Side-chain changes in a minibinder against a Streptomyces acyltransferase

The surface covered by the binder lay mostly on helices of the target, a Streptomyces acyltransferase, represented here by what may be a single domain. It brought together the start of the chain, a stretch of leucines and aspartates, and a later segment containing proline, isoleucine and alanine. The 93-residue minibinder faced it with its second and fourth helices. All structures and outcomes below were predicted by computation, and none was measured in an experiment.

Target sequence: MMDTASTLRATIRALMQTTGESQRTLAASIGMAQPQVCRRMRADGTGSAWTLDDLDKLSAHWGIPVPDLIAGPDAALRSLAPERRATTIGGQQTMLAAA

Starting binder sequence: NDDRRLRRLKRRLRRFARELKRLKKRVDNPKAKKTIRFFIELIENAVKDDERLRRFNPRKALRYVVKFVLYYDPDNIPFVRRFVRKFRDIFRQ

A model of the two together, with the target as the first chain:
Amino acid sequence: MMDTASTLRATIRALMQTTGESQRTLAASIGMAQPQVCRRMRADGTGSAWTLDDLDKLSAHWGIPVPDLIAGPDAALRSLAPERRATTIGGQQTMLAAA
Amino acid sequence: NDDRRLRRLKRRLRRFARELKRLKKRVDNPKAKKTIRFFIELIENAVKDDERLRRFNPRKALRYVVKFVLYYDPDNIPFVRRFVRKFRDIFRQ
Repeated sequence: MMDTASTLRATIRALMQTTGESQRTLAASIGMAQPQVCRRMRADGTGSAWTLDDLDKLSAHWGIPVPDLIAGPDAALRSLAPERRATTIGGQQTMLAAA
Repeated sequence: NDDRRLRRLKRRLRRFARELKRLKKRVDNPKAKKTIRFFIELIENAVKDDERLRRFNPRKALRYVVKFVLYYDPDNIPFVRRFVRKFRDIFRQ
């Protein structure tokens, strides 16, 4: 079973994939430097931990209550408004659909 | 001095973590249990590292636990009230 820090990283990764956000765009949106986000997202868990203040910022940014962010990807994704999801490639999905 | 203050804070945080474990046993909702575990782990990591310990805010953690446990099931109010009383006892001067 993954520890809660790993679960939180997985949740944030899933949200970023769903909204089409990069680490750079997420950092700008929540008022953090991109290297701070990078360190919090290291897959091996060797980086900095997400703080409670960080969770407030993520919650405000995505409109997801902190408890749902902590609960895991499924709860967080269910709380995310459908219009926040990235579109396919083309149009504003240039980002990737892009985005 | 600073060393004595940190040792006292570590002892208080260990008591706080024990009360969180008791609260976790009382609540039935699995999501509430998982998120209480998040705060237990946060405290246990803080007591291992003086830098994290100095930055740790017990009152903010308390507010999140209360809000969080009631978010999943408001019927937990009696357990939450008891937990808050224990927190006050732990951090009383």

Each design was made by changing the best binder so far, called the incumbent, and was compared with it.

Design 1. Threonine 35 to histidine, phenylalanine 38 to valine and lysine 60 to tryptophan had a large negative predicted effect. In the starting binder, Thr35 had only grazed the target, but Phe38 had nestled among the target's Thr4, Leu8, Leu55 and Ile70, and Lys60 had formed salt bridges with its Asp53 and Asp56. The variant could not be placed reliably on the target. Losing the ring or the positive charge could have been responsible, although no change was isolated.

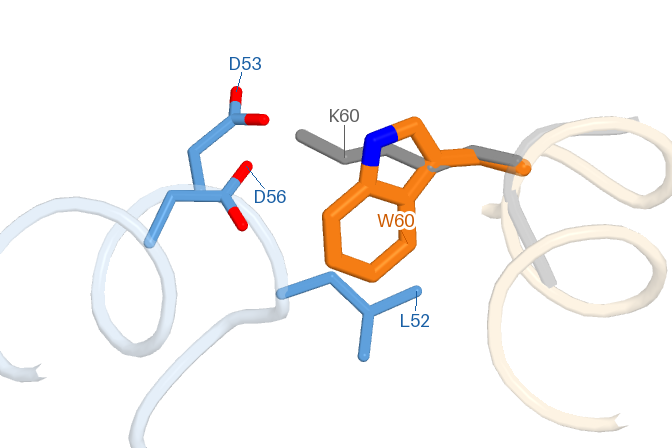
Lysine 60 to tryptophan, overlaid on the earlier pose near target Leu52, Asp53 and Asp56, with the old side chain gray, the new one orange and target residues blue. Each close-up shows one of several predicted models, with close polar atoms joined by dashes; the discussion ignores those that don't recur across predictions.

Design 2. With threonine 35 to isoleucine, computed binding went up. The threonine had scarcely reached the target's Pro67 and Ile70, whereas isoleucine packed against them. Both side chains branch near the backbone, but isoleucine is longer and has no hydroxyl, which probably suited these nonpolar neighbors. This design became the incumbent.

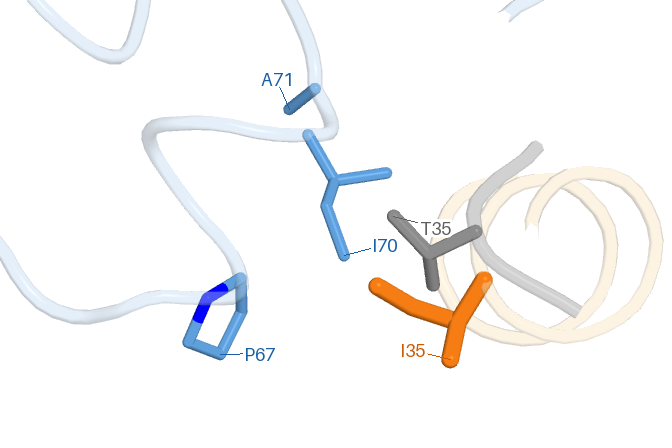
Threonine 35 to isoleucine beside target Pro67, Ile70 and Ala71.

Design 3. Phenylalanine 38 to lysine made the modelled interaction much weaker, and no dependable binding arrangement emerged. The ring had occupied the largely hydrophobic patch formed by the target's Thr4, Leu8, Leu55 and Ile70. A thin, flexible lysine would be expected to fill that space poorly and to pay a cost for burying its charge. Phe38 was retained.

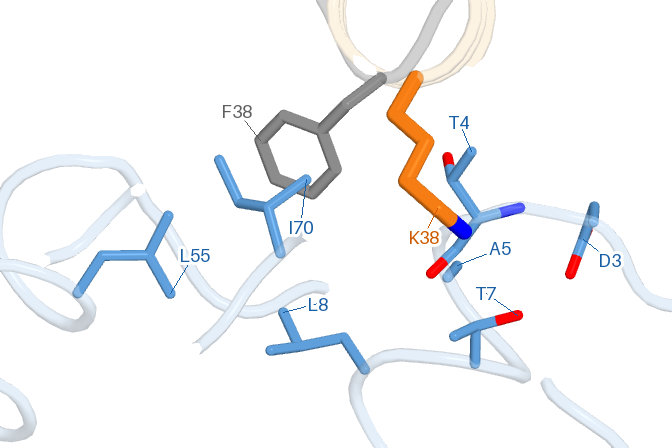
Phenylalanine 38 to lysine, overlaid on the earlier pose among target residues including Thr4, Leu8, Leu55 and Ile70.

Design 4. When phenylalanine 39 to glutamate was paired with glutamate 41 to glutamine, computed binding went down. The binder's Phe39 had rested on the target's Leu52, which glutamate hardly reached. Gln41 kept a hydrogen bond to the target's Thr4 but lost the bond to its backbone and the packing against Asp3 and Thr4. Removing a negative charge near that aspartate was apparently not enough to compensate, and neither change was kept.

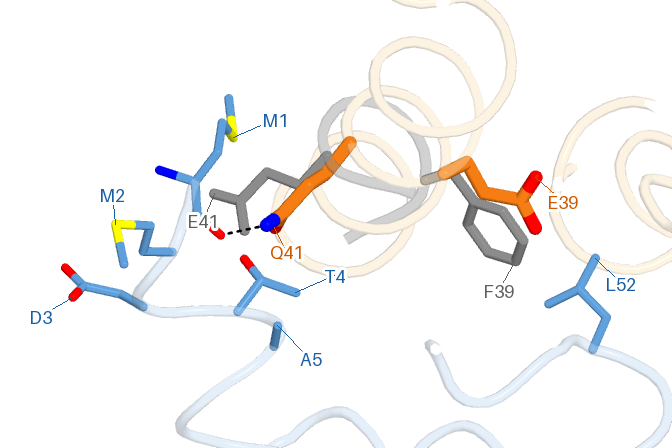
Glutamate 41 to glutamine and phenylalanine 39 to glutamate, with target Asp3, Thr4 and Leu52.

Design 5. Phenylalanine 68 to serine and tyrosine 71 to methionine made the modelled interaction much stronger. In the incumbent, Phe68 had lain against the target's Val66 and Pro67, while Tyr71 had no persistent partner. Ser68 and Met71 both met that proline. On the binder's second helix, Lys31 and Ile35 also gained packing on the target's Ala71, and Phe39 on its Ile70. Removing bulky rings from the fourth helix may have let the binder settle closer. The changes were carried forward together.

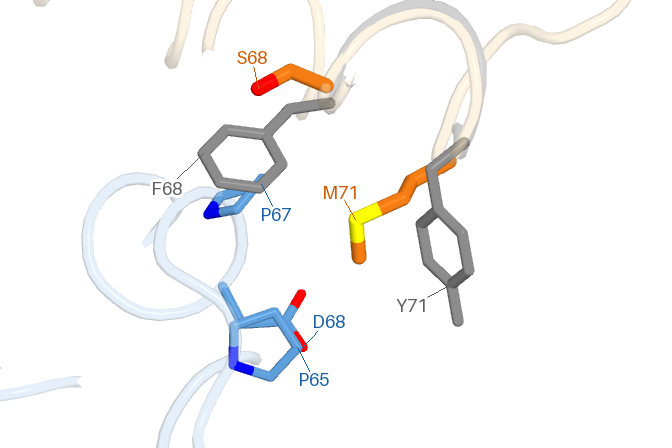
Tyrosine 71 to methionine and phenylalanine 68 to serine, superimposed near target Pro65, Pro67 and Asp68.

Design 6. For glutamate 41 to aspartate, arginine 52 to isoleucine and valine 80 to alanine, the predicted effect was positive. The shorter Asp41 still hydrogen-bonded to the target's Thr4, though without glutamate's packing or backbone bond. The binder's Arg52 had only brushed the target, and neither Ile52 nor Ala80 held a contact. Elsewhere, binder Phe56 gained packing on target Leu52, while binder Lys34 left target Ala71 and binder Arg37 lost a backbone bond to target Met2. This mixed exchange did not clearly explain the result. All three changes entered the incumbent.

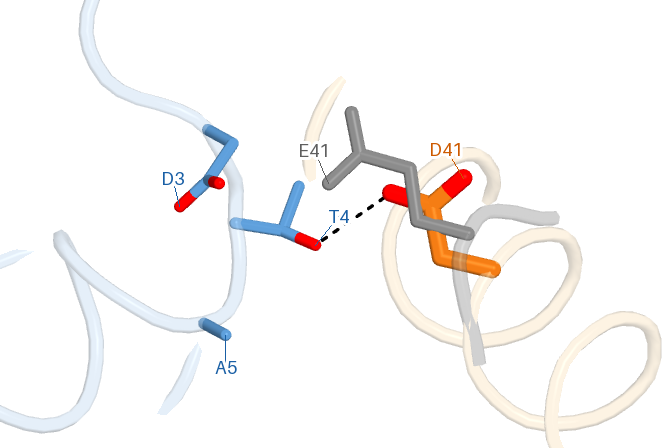
Glutamate 41 to aspartate beside target Asp3, Thr4 and Ala5.

Design 7. Leucine 53 to alanine and arginine 92 to proline left computed binding essentially unchanged. Neither position, one in the binder's third helix and the other at its tail, engaged the target consistently before or after. The incumbent stayed in place.

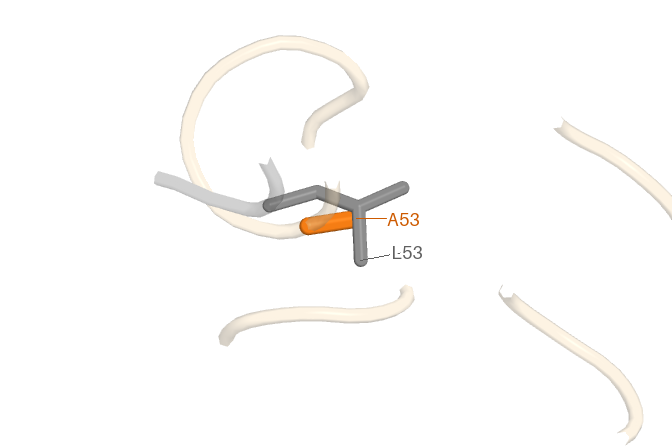
Leucine 53 to alanine, with no target residue near enough to draw.

Design 8. The combination of lysine 34 to glutamate, aspartate 41 to arginine and phenylalanine 56 to leucine sent computed binding sharply down. Glu34 lost the lysine's packing on the target's Thr7, Arg41 gave up the hydrogen bond to its Thr4, and Leu56 only skimmed its Leu52. The binder's Arg37 also came away from that same Thr4. The loosened hold on the start of the target chain was a plausible cause, but it could not be assigned to one change. The set was discarded.

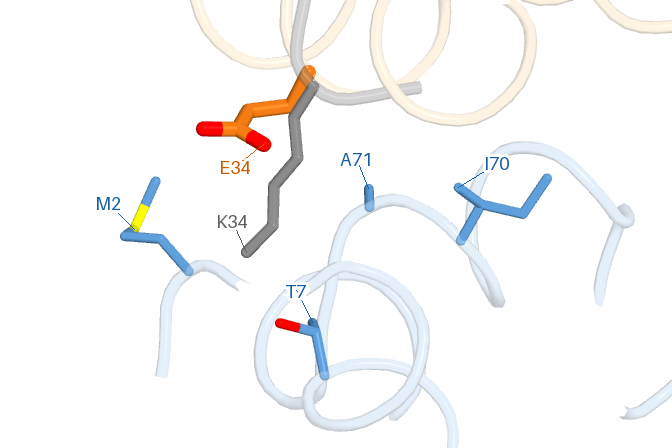
Lysine 34 to glutamate, with target Met2, Thr7, Ile70 and Ala71.

Design 9. Leucine 53 to glycine, lysine 67 to glutamate and lysine 86 to alanine had a neutral predicted effect and were not adopted. Binder positions 53 and 86 stayed clear of the target. Glu67 packed on the target's Pro67 as the lysine had, suggesting that this contact used the carbon stem of the side chain and depended little on its charge.

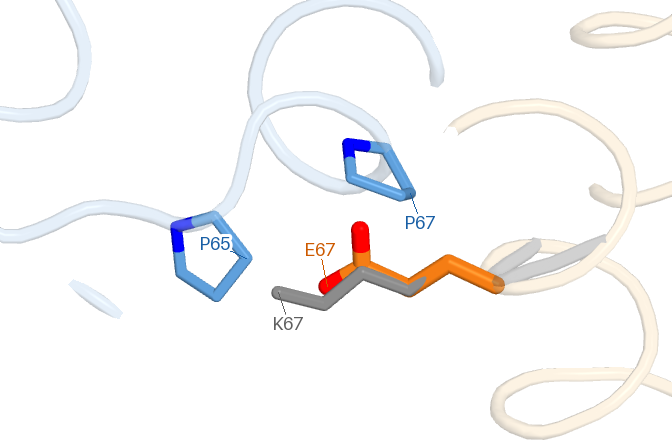
Lysine 67 to glutamate near target Pro65 and Pro67.

Design 10. After aspartate 41 to glutamine and lysine 60 to arginine, the modelled interaction became far weaker. Gln41 lost the hydrogen bond to the target's Thr4. Arg60 kept the salt bridge to the target's Asp56 but not the one to Asp53, and it no longer packed on Leu52, which the binder's Tyr64 now touched. Keeping the positive charge thus did not preserve lysine's contacts, although either change could have driven the decline. The incumbent stood.

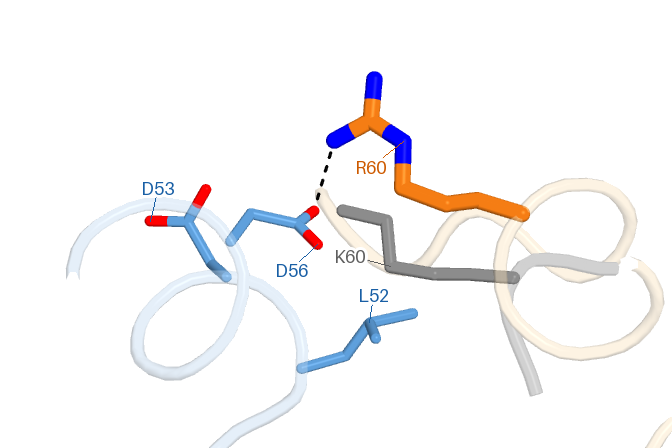
Lysine 60 to arginine beside target Leu52, Asp53 and Asp56.

Design 11. The predicted effect of phenylalanine 38 to leucine with alanine 61 to histidine was strongly negative, and the complex had no well-defined arrangement. Leucine, although hydrophobic, may have been too small to span the target's Thr4, Leu8, Leu55 and Ile70 as the ring had. Alternatively, histidine may have crowded the target's Leu52, which the binder's Ala61 had just approached. Neither change was retained.

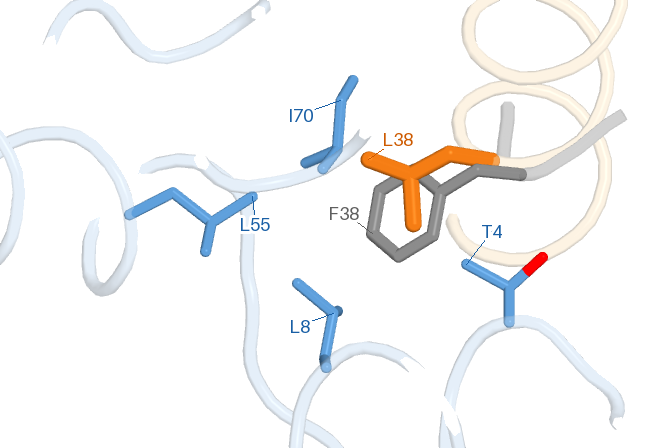
Phenylalanine 38 to leucine among target Thr4, Leu8, Leu55 and Ile70.

Design 12. Aspartate 2 to arginine made no appreciable difference to computed binding. This position in the binder's first helix had no lasting target contact with either charge. The binder's Ser68 slipped off the target's Pro67 without evident cost, and the incumbent remained.

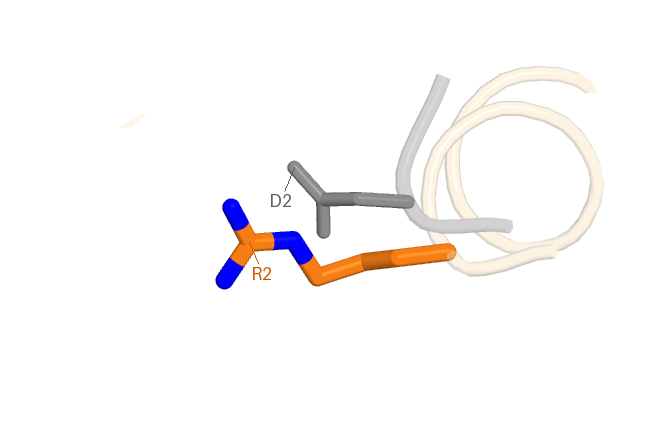
Aspartate 2 to arginine, with no target residue within drawing range.

Design 13. With lysine 60 to tyrosine, alanine 61 to aspartate and serine 68 to tyrosine, computed binding went down steeply, and the binder's placement became uncertain. These fourth-helix changes removed the charge that had paired with the target's Asp53 and Asp56, introduced an acid near its Leu52, and restored a bulky ring where serine had met its Pro67. Any of these could have disrupted the fit, and none was carried forward.

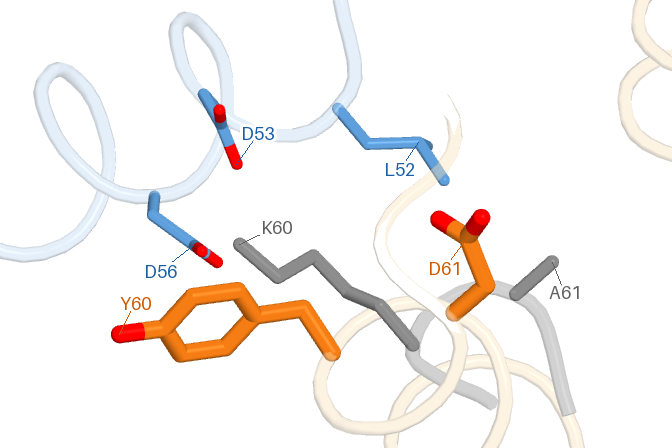
Lysine 60 to tyrosine and alanine 61 to aspartate, overlaid on the earlier pose near target Leu52, Asp53 and Asp56.

Design 14. Phenylalanine 56 to methionine left the modelled interaction about as strong as before. This loop residue of the binder lost its packing on the target's Leu52, while binder Lys34 regained contact with target Ala71. The ring's contribution was presumably small or offset. Phe56 stayed in the incumbent.

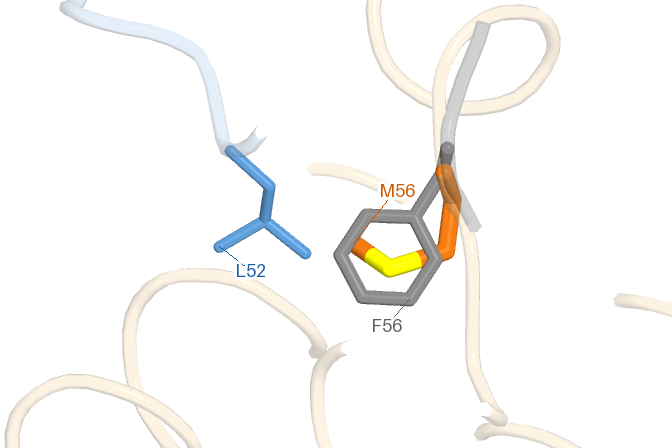
Phenylalanine 56 to methionine beside target Leu52.

Design 15. Isoleucine 35 to asparagine and tyrosine 72 to glycine produced a large drop in computed binding. Asn35 still touched the target's Pro67 and Ile70 and added a hydrogen bond to the proline's backbone, but it lost Ala71. Glycine could replace neither the tyrosine's hydrogen bond to the target's Asp68 nor its packing on Ala71. New contacts elsewhere, including a salt bridge from binder Lys31 to target Asp68, apparently could not make up for the lost nonpolar bulk. The pair was dropped.

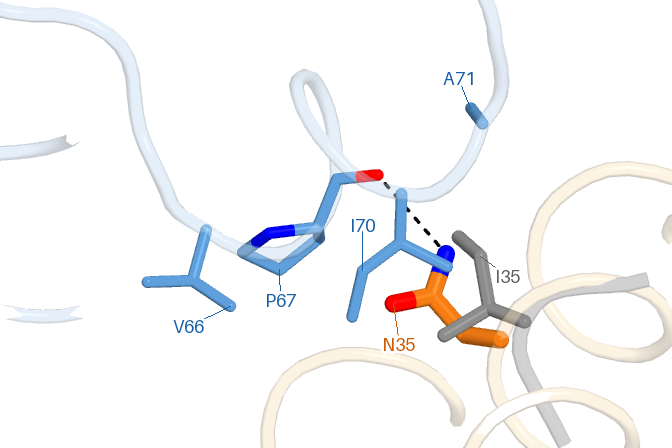
Isoleucine 35 to asparagine near target Val66, Pro67, Ile70 and Ala71.

Design 16. The modelled interaction got much weaker on combining phenylalanine 39 to isoleucine, serine 68 to threonine and tyrosine 72 to phenylalanine. Ile39 reached neither of the ring's partners, the target's Leu52 and Ile70, and Thr68 made only glancing contact with its Pro67. Phe72, lacking a hydroxyl, lost the hydrogen bond to the target's Asp68 and also left its Ala71. Chemically similar replacements therefore did not reproduce the contacts, though their separate costs were unresolved. The incumbent was kept.

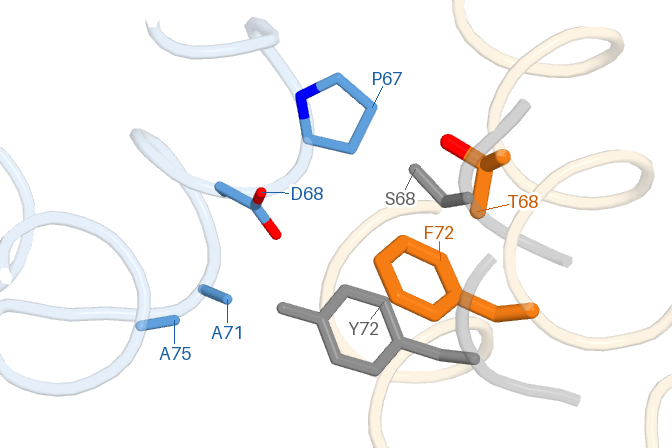
Tyrosine 72 to phenylalanine and serine 68 to threonine, with target Pro67, Asp68, Ala71 and Ala75.

Design 17. Aspartate 41 to threonine had a negative predicted effect. The hydrogen bond to the target's Thr4 disappeared, as did the packing of binder Arg37 on that residue and of binder Phe56 on target Leu52. The binder's Lys34 gained packing and a backbone bond at target Ala71, apparently an insufficient return. This lone change suggested that a carboxylate engaged the start of the target's helix better than a short, neutral side chain did. Asp41 was retained.

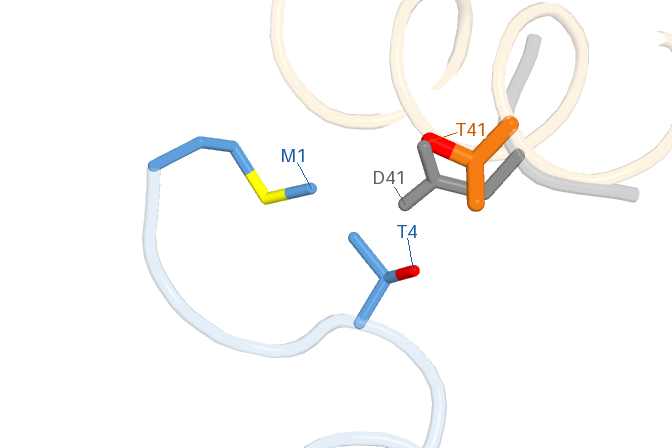
Aspartate 41 to threonine near target Met1 and Thr4.

Design 18. Lysine 31 to tyrosine together with isoleucine 35 to proline weakened the modelled interaction greatly. Tyr31 exchanged the target's Ala71 for packing on Ala75 and a hydrogen bond to Arg78. Pro35 kept contact with the target's Pro67 and Ile70 but also lost Ala71, which the binder's Lys34 took up. The contacts alone hardly accounted for so large an effect. Proline lacks a backbone amide hydrogen and may have strained the binder's second helix. Both changes were set aside.

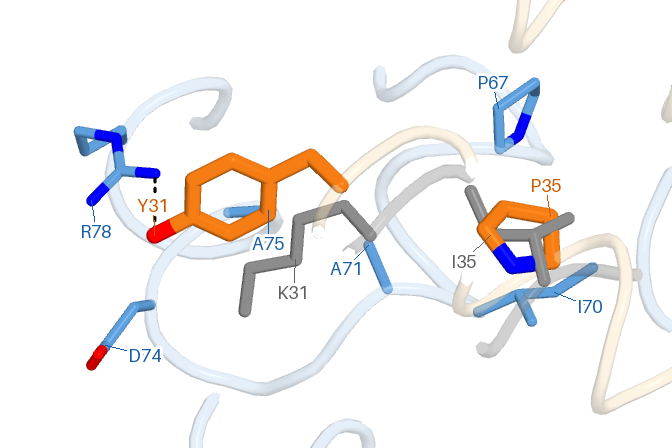
Isoleucine 35 to proline and lysine 31 to tyrosine, with target Pro67, Ile70, Ala71, Ala75 and Arg78.

Design 19. With lysine 34 to aspartate and valine 84 to arginine, computed binding went up. Lys34 had leaned on the target's Thr7, whereas Asp34 packed against its Asp3 and hydrogen-bonded to the side chain and backbone of Thr4. The binder shifted, bringing its Phe38 onto target Ala5 and its Leu42 and Ile52 onto target Thr51. Meanwhile, binder Ile35 left target Pro67 and Ala71, and binder Arg37 left target Thr4. Position 84 made no contact in either form, so Asp34 was the likelier contributor, though it was not tested alone. A short carboxylate suits the exposed amides at the start of a helix, and the longer glutamate in design 8, accompanied by other changes, had made no such bonds. This design became the incumbent.

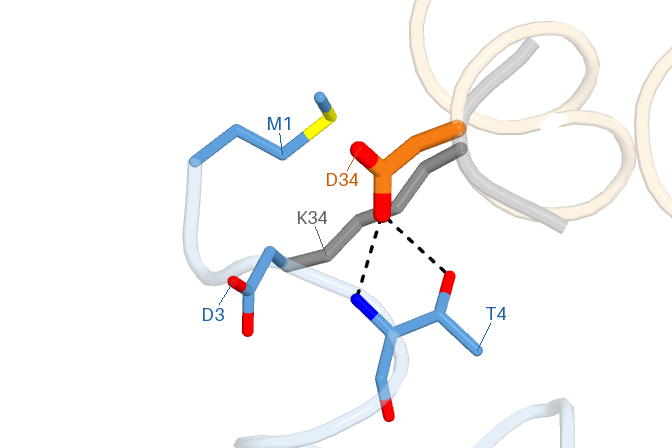
Lysine 34 to aspartate, superimposed beside target Met1, Asp3 and Thr4.

Design 19 was the best overall, with a confidently modelled interface and far stronger predicted binding than the starting binder. It carried Asp34, Ile35, Asp41, Ile52, Ser68, Met71, Ala80 and Arg84.

Final binder sequence: NDDRRLRRLKRRLRRFARELKRLKKRVDNPKAKDIIRFFIDLIENAVKDDEILRRFNPRKALRYVVKSVLMYDPDNIPFARRFRRKFRDIFRQ

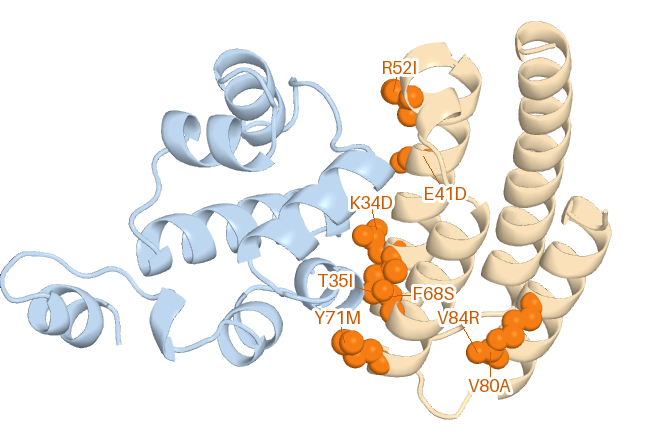
The whole final complex, with the target pale blue, the binder pale orange and the side chains that differ from the start shown as orange spheres.

The predictions favored a hydrophobic center, with the binder's Phe38 set among the target's Thr4, Ala5, Leu8, Leu55 and Ile70. Binder Ile35 and Phe39 flanked it on target Ile70, and binder Leu42 lay on target Thr51 and Leu52. Around this center, they favored an acidic side chain able to hydrogen-bond to the target's Thr4, a role filled by Asp41 in earlier designs and by Asp34 in the final pose. The target's Asp56 was met by the binder's Lys60 and Tyr64, and its Asp53 finally by Arg55. Near the target's Pro67, a small serine at binder position 68 with a flexible methionine at 71 was preferred to a pair of aromatic rings, while binder Tyr72 supplied packing and a backbone hydrogen bond at target Ala71.

The clearest things to avoid, according to the predictions, were lysine in place of the binder's Phe38 and loss of the hydrogen bonding to the target's Thr4. Every design that replaced binder Phe39, Lys60 or Tyr72, or put asparagine or proline in place of Ile35, also had weaker computed binding, although these changes always came with others.